The target, an RmlD-like substrate binding domain-containing protein from Cyanobacteriota: MLYPQVTICRMPLMFGTAPAQSSRFIQPFIRVLRSHQPLALFTDEWRTPVSATTAAQGLLLALNHPGELFHLGGKERISRYQFGQLMAESLHLPTELIQPARQQDVPMAAPRPQDVSLDSSKAFSLGYNPPSLQTQLQALQGQV

The starting antibody Fv: VH: QVQLQESGPGLVKPSETLSLTCTVSGFSDIFAQNHWVRQAPGKGLEWLGVIFSFGLPSYNTPFTSRLTISVDTSKNQFSLKLSSVTAADTAVYYCARRDSNAVIHWGQGTLVTVSS VL: EIVLTQSPDFQSVTPKEKVTITCRASQSIYKFLHWYQQKPDQSPKLLIKHASELASGIPSRFSGSGSGTDFTLTINSLEAEDAATYYCQQGYTSPRTFGQGTKLEIK

The two are predicted to dock like this:
Amino acid sequence: MLYPQVTICRMPLMFGTAPAQSSRFIQPFIRVLRSHQPLALFTDEWRTPVSATTAAQGLLLALNHPGELFHLGGKERISRYQFGQLMAESLHLPTELIQPARQQDVPMAAPRPQDVSLDSSKAFSLGYNPPSLQTQLQALQGQV
Amino acid sequence: QVQLQESGPGLVKPSETLSLTCTVSGFSDIFAQNHWVRQAPGKGLEWLGVIFSFGLPSYNTPFTSRLTISVDTSKNQFSLKLSSVTAADTAVYYCARRDSNAVIHWGQGTLVTVSS
Amino acid sequence: EIVLTQSPDFQSVTPKEKVTITCRASQSIYKFLHWYQQKPDQSPKLLIKHASELASGIPSRFSGSGSGTDFTLTINSLEAEDAATYYCQQGYTSPRTFGQGTKLEIK
């Protein structure tokens, strides 16, 4: 190890504000739902997402802990399908357009990891306190 | 065959908390939407709220301060608590579940009377 | 909150007649309107979902149409068993809301 004072942070799937045409995480979902088109989301892919704002708070905490490794995921392990339902409910978008799908039923050139959720309990014990996903998503109302 | 059954006290005193449980027969579905709907005697249907089986509630606006909906997936149950009840909360209470196949099932309904 | 207004509130009808019930939304709900039938002392029963899709097991004399703000439930040849109260319900956004109901009686 050449730099033992370096702090390493493993980041989760993140969401936030972006231009409506953006290809960032939630913007394509929002565009599809606002166009009143079906949105198929996987039930067998799990993540611990947070907002960009929450992730930034975790990074600031990590600056006080040189030479450590942190996971900065949220407190909720959620599938893509469940996240879509949560997002639509929180942003007042039509949840009835969200359809379940399974990654295992879709022909793909290469397999994708099903569970990339993070165990962030170390960061939690040191004061990292992500709000609920509903709270984080509701904070985006009018900005996405 | 999916069946829903409401249970809880049929009589609640004013100012107390109305508490109901809906038990769903069959397989636990973590993708289901679990609803509470009520109907005062001689009146129309009133949507109270929903909870997704993964624990996200959403409430009708007049009830946001008094209503709590919760889910227990290990028992295949979801519950309603309505605080500070008055005679206006006397109604038949229905539970309903929209499963991951977009099929909706209703309970039989249970009358809850708010009276001294 | 999206208000649903049904018309008429009450209708007395003769068997075999065509019956039309309307539902108007206070804003566009696209196709996300559902129709329920409720008989006395029974749970609501889904008839039509997404404005026009007939629910499983529902007789073909029931049909739905409309989009946006104006929706119609039609019973093409009324039967005695169709005496009930009918509700529209929007699933477009939270909170979900019901119309006030339309009571059909048989003459």

The site is mostly helical. Target Tyr81, Gln82, Gln85 and Leu86 face the heavy chain (HC), while His36, Pro94, Glu96 and Leu97 lie mainly against the light chain (LC). Both chains meet target Glu89. Binder residues carry HC or LC here, and numbering runs sequentially along each chain. All structures and outcomes below are computed predictions, with no experimental check.

## Variant 1: HC Arg98 to Asn

HC Arg98, in CDR-H3, only grazes target Glu96. With Asn, the variant scores far below the starting design, which remains the incumbent. No reliable binding pose emerges. The positive charge near Glu96 may matter more than the faint contact suggests, or Arg may support the loop's shape.

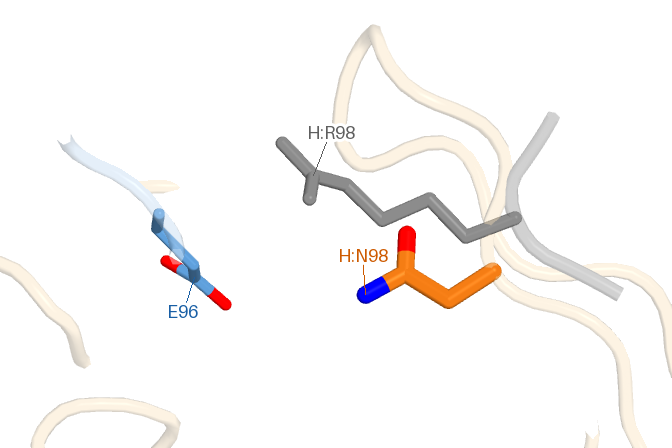
HC Arg98 to Asn beside target Glu96, with the old side chain gray, the new one orange and the target blue. These views use one predicted model apiece and draw its polar contacts as dashes; the discussion ignores those that don't recur across predictions.

## Variant 2: HC Phe31 to Trp

HC Phe31, in CDR-H1, rests against target Thr43, Tyr81 and Gln82. Trp scores far below the incumbent. The Fv can no longer be placed with confidence, possibly because the larger ring does not fit among these residues.

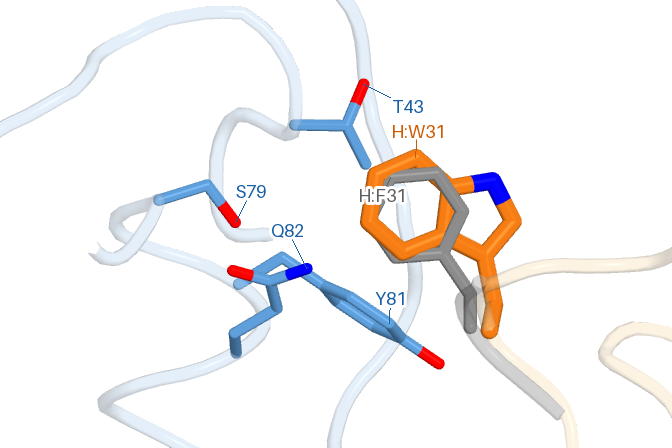
HC Phe31 to Trp, with target Thr43, Ser79, Tyr81 and Gln82.

## Variant 3: LC Gly91 to Tyr

LC Gly91, in CDR-L3, lies just within reach of target Glu96. This substitution scores below the incumbent. There is no dependable pose to inspect, but a bulky ring may crowd a space that held no side chain.

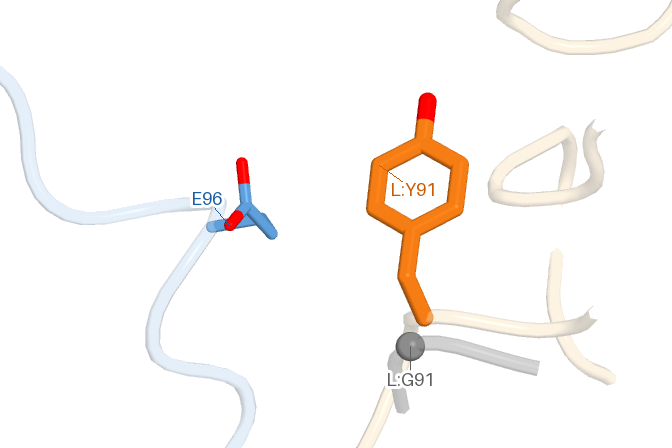
LC Gly91 to Tyr, near target Glu96.

## Variant 4: HC Pro57 to Thr

In CDR-H2, the backbone of HC Pro57 hydrogen-bonds to target Gln134. The Thr variant scores above the incumbent and replaces it. The backbone bond persists, and HC Phe52 gains contact with target Thr95. Releasing proline's constraint may let the loop settle more comfortably.

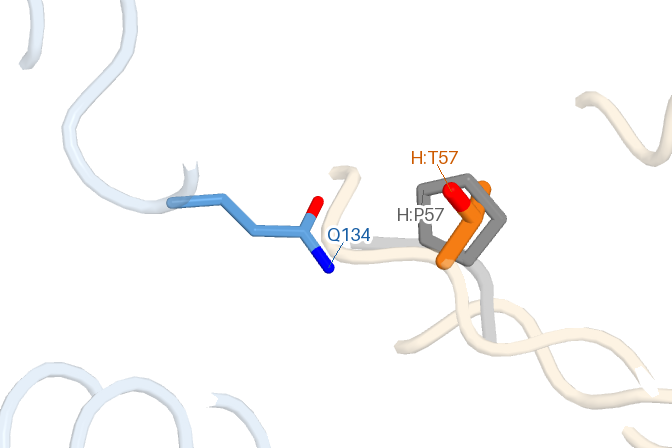
HC Pro57 to Thr, with target Gln134.

## Variant 5: HC Phe52 to Tyr

HC Phe52, in CDR-H2, touches target Gln85, Glu89 and Thr95. Tyr scores about level with the incumbent and is not kept. It stays against Gln85 and Glu89 and hydrogen-bonds to the latter, but leaves Thr95. HC Ile30 also loses target Trp46 and Gln82, and HC Phe54 loses target Leu86, which may offset the new bond.

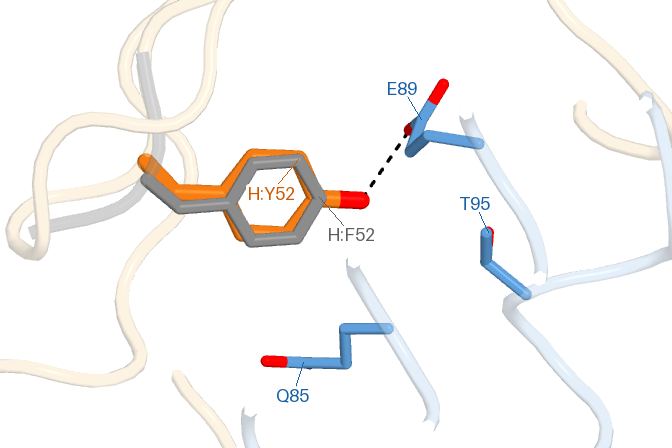
HC Phe52 to Tyr, with target Gln85, Glu89 and Thr95.

## Variant 6: HC Ala102 to His

HC Ala102, in CDR-H3, has no consistent contact with the target. The result with His is essentially a tie, so Ala stays. His does reach target Glu96, but that added contact apparently contributes little.

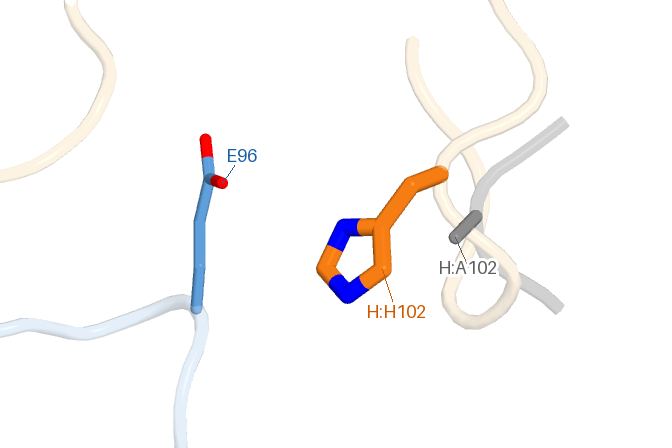
HC Ala102 to His, near target Glu96.

## Variant 7: HC Ser100 to Ile

HC Ser100, also in CDR-H3, brushes target Tyr81 and Pro100. Ile scores above the incumbent and is carried forward with HC Thr57. It sits against target Pro100, where a branched hydrocarbon probably covers the nonpolar ring better than a small polar side chain can.

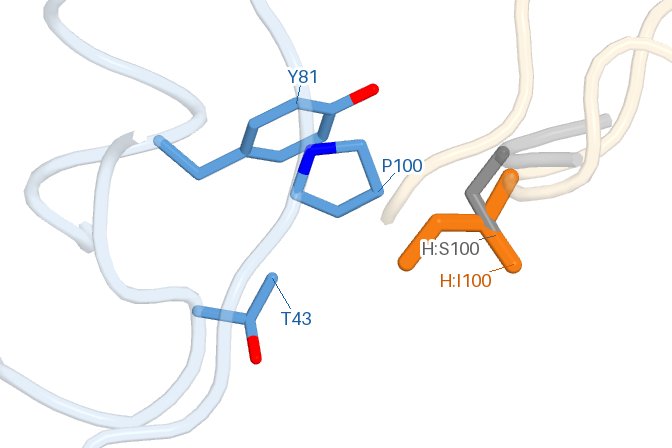
HC Ser100 to Ile, with target Thr43, Tyr81 and Pro100.

## Variant 8: HC Phe52 to Tyr, alongside HC Ile100

In the new incumbent, HC Phe52 still meets target Gln85, Glu89 and Thr95. Tyr again scores about the same and is set aside. It gains the hydrogen bond to Glu89 and gives up Thr95, while HC Ser58 loses both its bond and its packing with Glu89. One hydroxyl seems simply to replace another at the carboxylate.

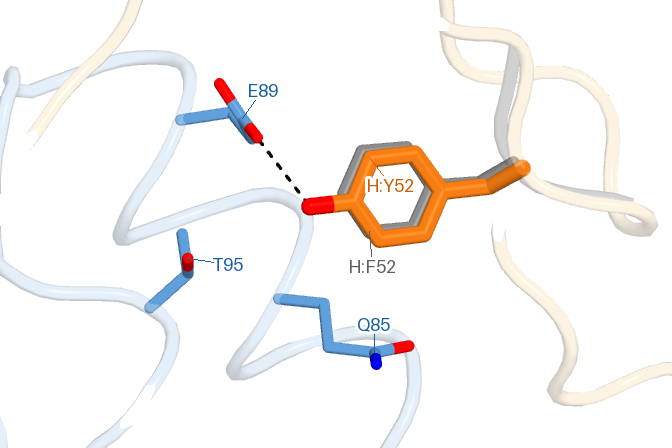
HC Phe52 to Tyr, beside target Gln85, Glu89 and Thr95.

## Variant 9: HC Leu56 to Phe, LC Thr93 to Arg, LC Arg96 to Tyr

HC Leu56, in CDR-H2, contacts target Leu86, Glu89 and Gln134. In CDR-L3, LC Thr93 skims target His92 and LC Arg96 forms a salt bridge with target Glu89. Together the substitutions score on a par with the incumbent, which stays.

HC Phe56 keeps the same neighbours, LC Arg93 leans on His92, and LC Tyr96 touches and hydrogen-bonds to Glu89. HC Phe52 loses target Thr95. The salt bridge looks replaceable in this setting, though gains and losses could be cancelling.

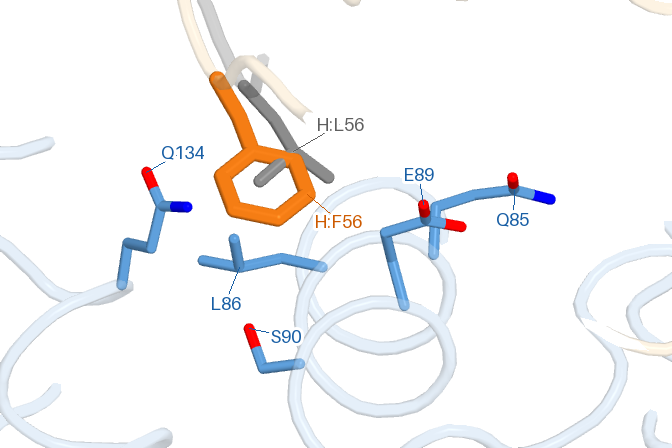
HC Leu56 to Phe, with target Gln85, Leu86, Glu89, Ser90 and Gln134.

## Variant 10: HC Leu56 to Phe

Here only HC Leu56 changes, at its spot against target Leu86, Glu89 and Gln134. The variant scores neither clearly above nor below the incumbent and is dropped. Phe covers the same residues, while HC Phe52 again loses target Thr95. Either hydrophobic side chain appears to serve.

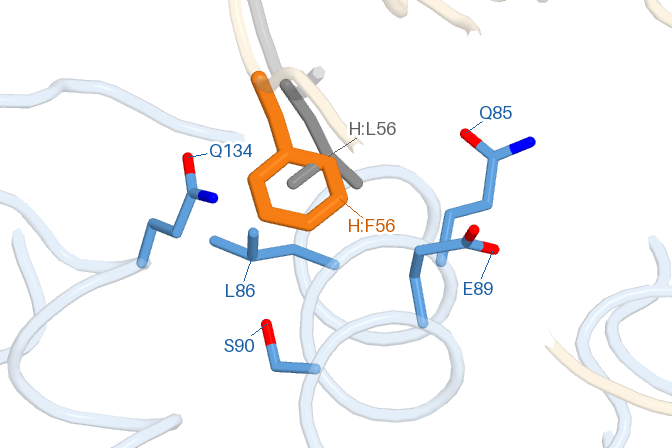
HC Leu56 to Phe, among target residues including Leu86, Glu89 and Gln134.

## Variant 11: HC Phe54 to Asn, HC Ile100 to Arg, LC Ser94 to Asn

HC Phe54, in CDR-H2, covers target Ile78, Gln82 and Leu86. HC Ile100 meets target Pro100, and LC Ser94, in CDR-L3, hydrogen-bonds to target Glu89. This combination scores far below the incumbent.

The Fv adopts another pose. HC Asn54 hydrogen-bonds with target Pro100, Arg102 and Asp105, HC Arg100 lies on target Pro38, and LC Asn94 has no stable partner. Removing hydrophobic anchors plausibly undoes the original fit, but no single substitution can be blamed.

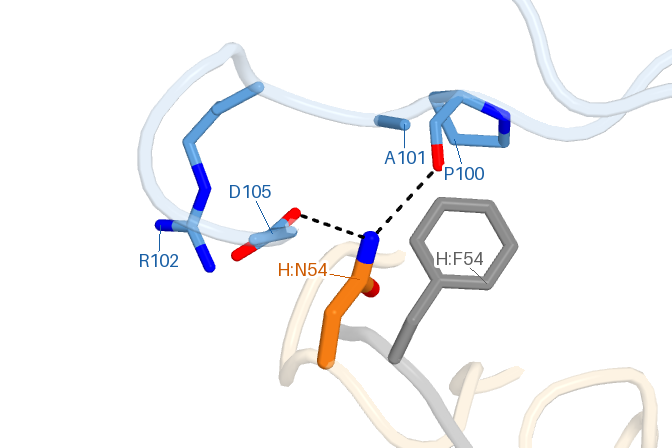
HC Phe54 to Asn, with the old binder overlaid on the new pose beside target Pro100, Ala101, Arg102 and Asp105.

## Variant 12: HC Ile30 to Glu

HC Ile30, in CDR-H1, touches target Trp46 and hydrogen-bonds through its backbone to target Gln82. Glu scores much the same, and Ile is retained. Both interactions survive, probably because the backbone bond needs no particular side chain and Glu's methylenes can still lie against the ring.

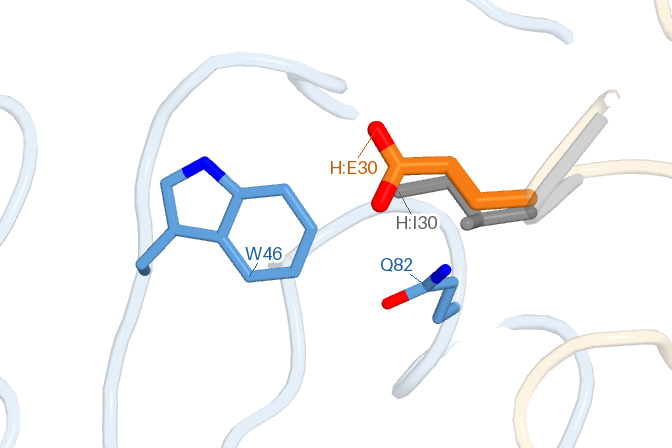
HC Ile30 to Glu, with target Trp46 and Gln82.

## Variant 13: HC Phe31 to Val

This substitution shrinks the side chain that meets target Thr43, Tyr81 and Gln82. It scores far below the incumbent. No trustworthy pose results. Since Trp also fares badly, the spot seems to need something close to Phe in size and shape.

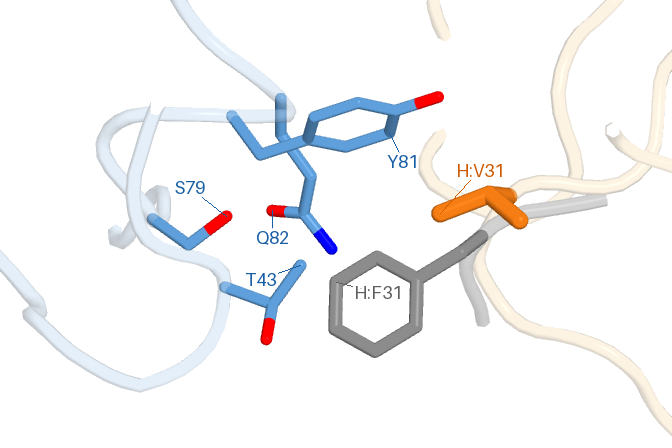
HC Phe31 to Val, with target Thr43, Ser79, Tyr81 and Gln82.

## Variant 14: LC Tyr30 to Thr

LC Tyr30, in CDR-L1, lies against target His36. Thr roughly matches the incumbent without displacing it. It hardly reaches His36, but LC Tyr92 gains a backbone hydrogen bond with target Thr95 and contact with target Leu97. Meanwhile HC Phe52 loses Thr95, HC Ser58 stops packing against target Glu89, and LC His50 loses its bond to target Glu96. These shifts may balance out.

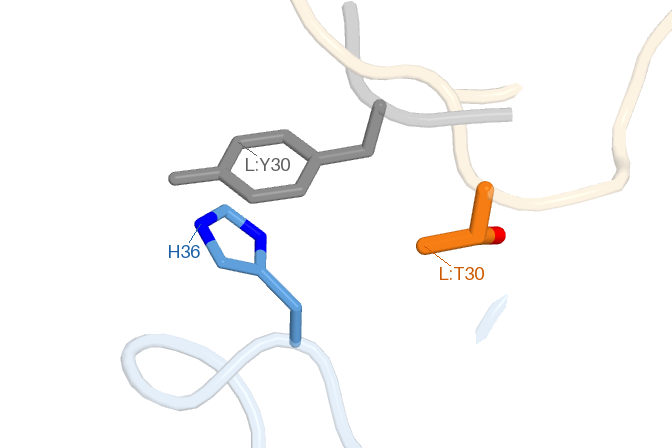
LC Tyr30 to Thr, beside target His36.

## Variant 15: HC Arg98 to Lys, HC Ile100 to Thr, LC Gly91 to Asp

In the incumbent, HC Arg98 rests against target Glu96, LC Gly91 grazes it, and HC Ile100 covers target Pro100. The variant scores below the incumbent.

HC Lys98 forms a salt bridge with Glu96, but LC Asp91 puts a negative charge beside that same carboxylate. HC Thr100 touches target Tyr81 instead of Pro100. Repulsion and lost nonpolar contact are both plausible costs, and this variant cannot separate them.

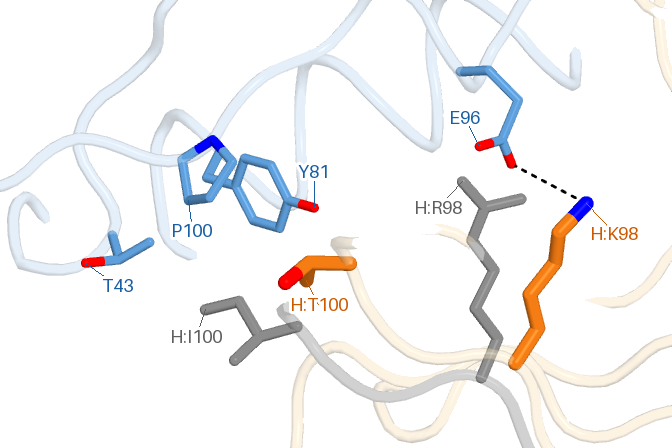
HC Ile100 to Thr and HC Arg98 to Lys, with target Thr43, Tyr81, Glu96 and Pro100.

## Variant 16: HC Phe52 to Tyr, HC Leu56 to Phe, LC Gly91 to Val

HC Phe52 contacts target Gln85, Glu89 and Thr95, HC Leu56 contacts target Leu86, Glu89 and Gln134, and LC Gly91 scarcely meets target Glu96. Scoring above the incumbent, this variant takes over with all three substitutions.

LC Val91 now fits against Glu96, HC Tyr52 hydrogen-bonds to Glu89 but leaves Thr95, and HC Phe56 keeps Leu's partners. LC Arg96 gains a hydrogen bond to Thr95, while HC Ser58 lets go of Glu89 and LC His34 loses its bond to Glu96.

Each HC substitution is neutral alone, so Val may help by filling a gap without Tyr's bulk or Asp's charge. It is never tested alone, however, and the gain may need the combination.

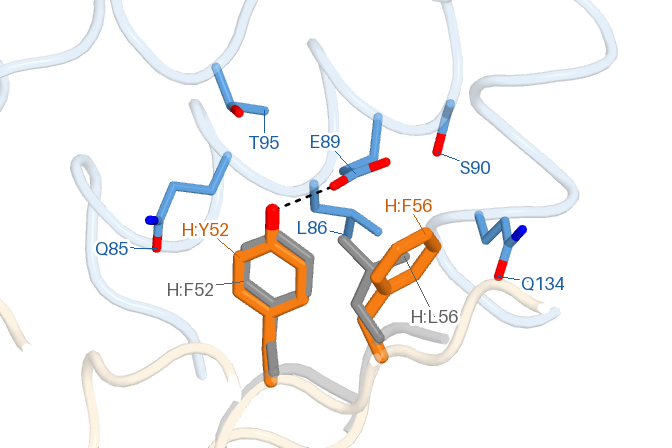
HC Leu56 to Phe and HC Phe52 to Tyr, with target Gln85, Leu86, Glu89, Ser90, Thr95 and Gln134.

## Variant 17: LC Phe32 to Lys

LC Phe32, in CDR-L1, spans target Pro94, Glu96 and Leu97. Lys scores far below the incumbent. It touches Glu96 and hydrogen-bonds to its backbone, but loses Pro94 and Leu97. Despite the nearby acid, this position probably serves to cover nonpolar surface.

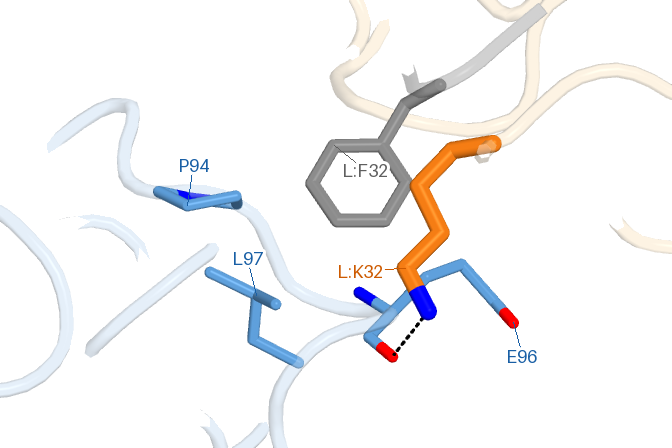
LC Phe32 to Lys, with target Pro94, Glu96 and Leu97.

## What this target wants

The best design overall is variant 16: VH: QVQLQESGPGLVKPSETLSLTCTVSGFSDIFAQNHWVRQAPGKGLEWLGVIYSFGFTSYNTPFTSRLTISVDTSKNQFSLKLSSVTAADTAVYYCARRDINAVIHWGQGTLVTVSS VL: EIVLTQSPDFQSVTPKEKVTITCRASQSIYKFLHWYQQKPDQSPKLLIKHASELASGIPSRFSGSGSGTDFTLTINSLEAEDAATYYCQQVYTSPRTFGQGTKLEIK

It carries HC Tyr52, Phe56, Thr57 and Ile100, plus LC Val91. It scores far above the start, and its interface is predicted with confidence.

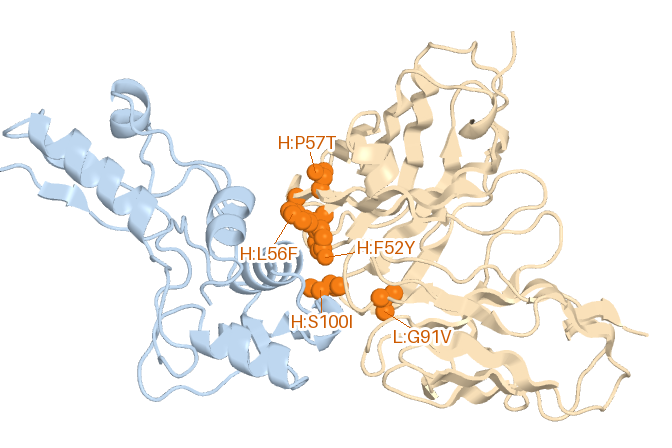
The final complex, with the target pale blue, the binder pale orange and side chains that differ from the start as orange spheres.

The predictions favor well-fitted hydrophobic side chains: Phe at HC 31 against target Thr43, Tyr81 and Gln82, Phe at LC 32 over target Pro94 and Leu97, and Ile at HC 100 on target Pro100. HC Phe54, over target Ile78 and Leu86, probably belongs here too, although it is only changed in combination. In the same loop, Thr is preferred to Pro at HC 57.

They also favor positive charges and hydrogen-bond donors around the target's glutamates. In the final model, target Glu89 pairs with LC Arg96, LC Ser94 and HC Tyr52. Target Glu96 forms a salt bridge with HC Arg98 and a hydrogen bond with LC His50, with the compact, neutral LC Val91 alongside. HC 30, HC 102 and LC 30 tolerate the substitutions tried.

On this evidence, avoid resizing HC Phe31, replacing HC Arg98 with a short neutral residue, trading hydrophobic anchors for polar or charged ones, and putting a large ring or, probably, an acid at LC 91.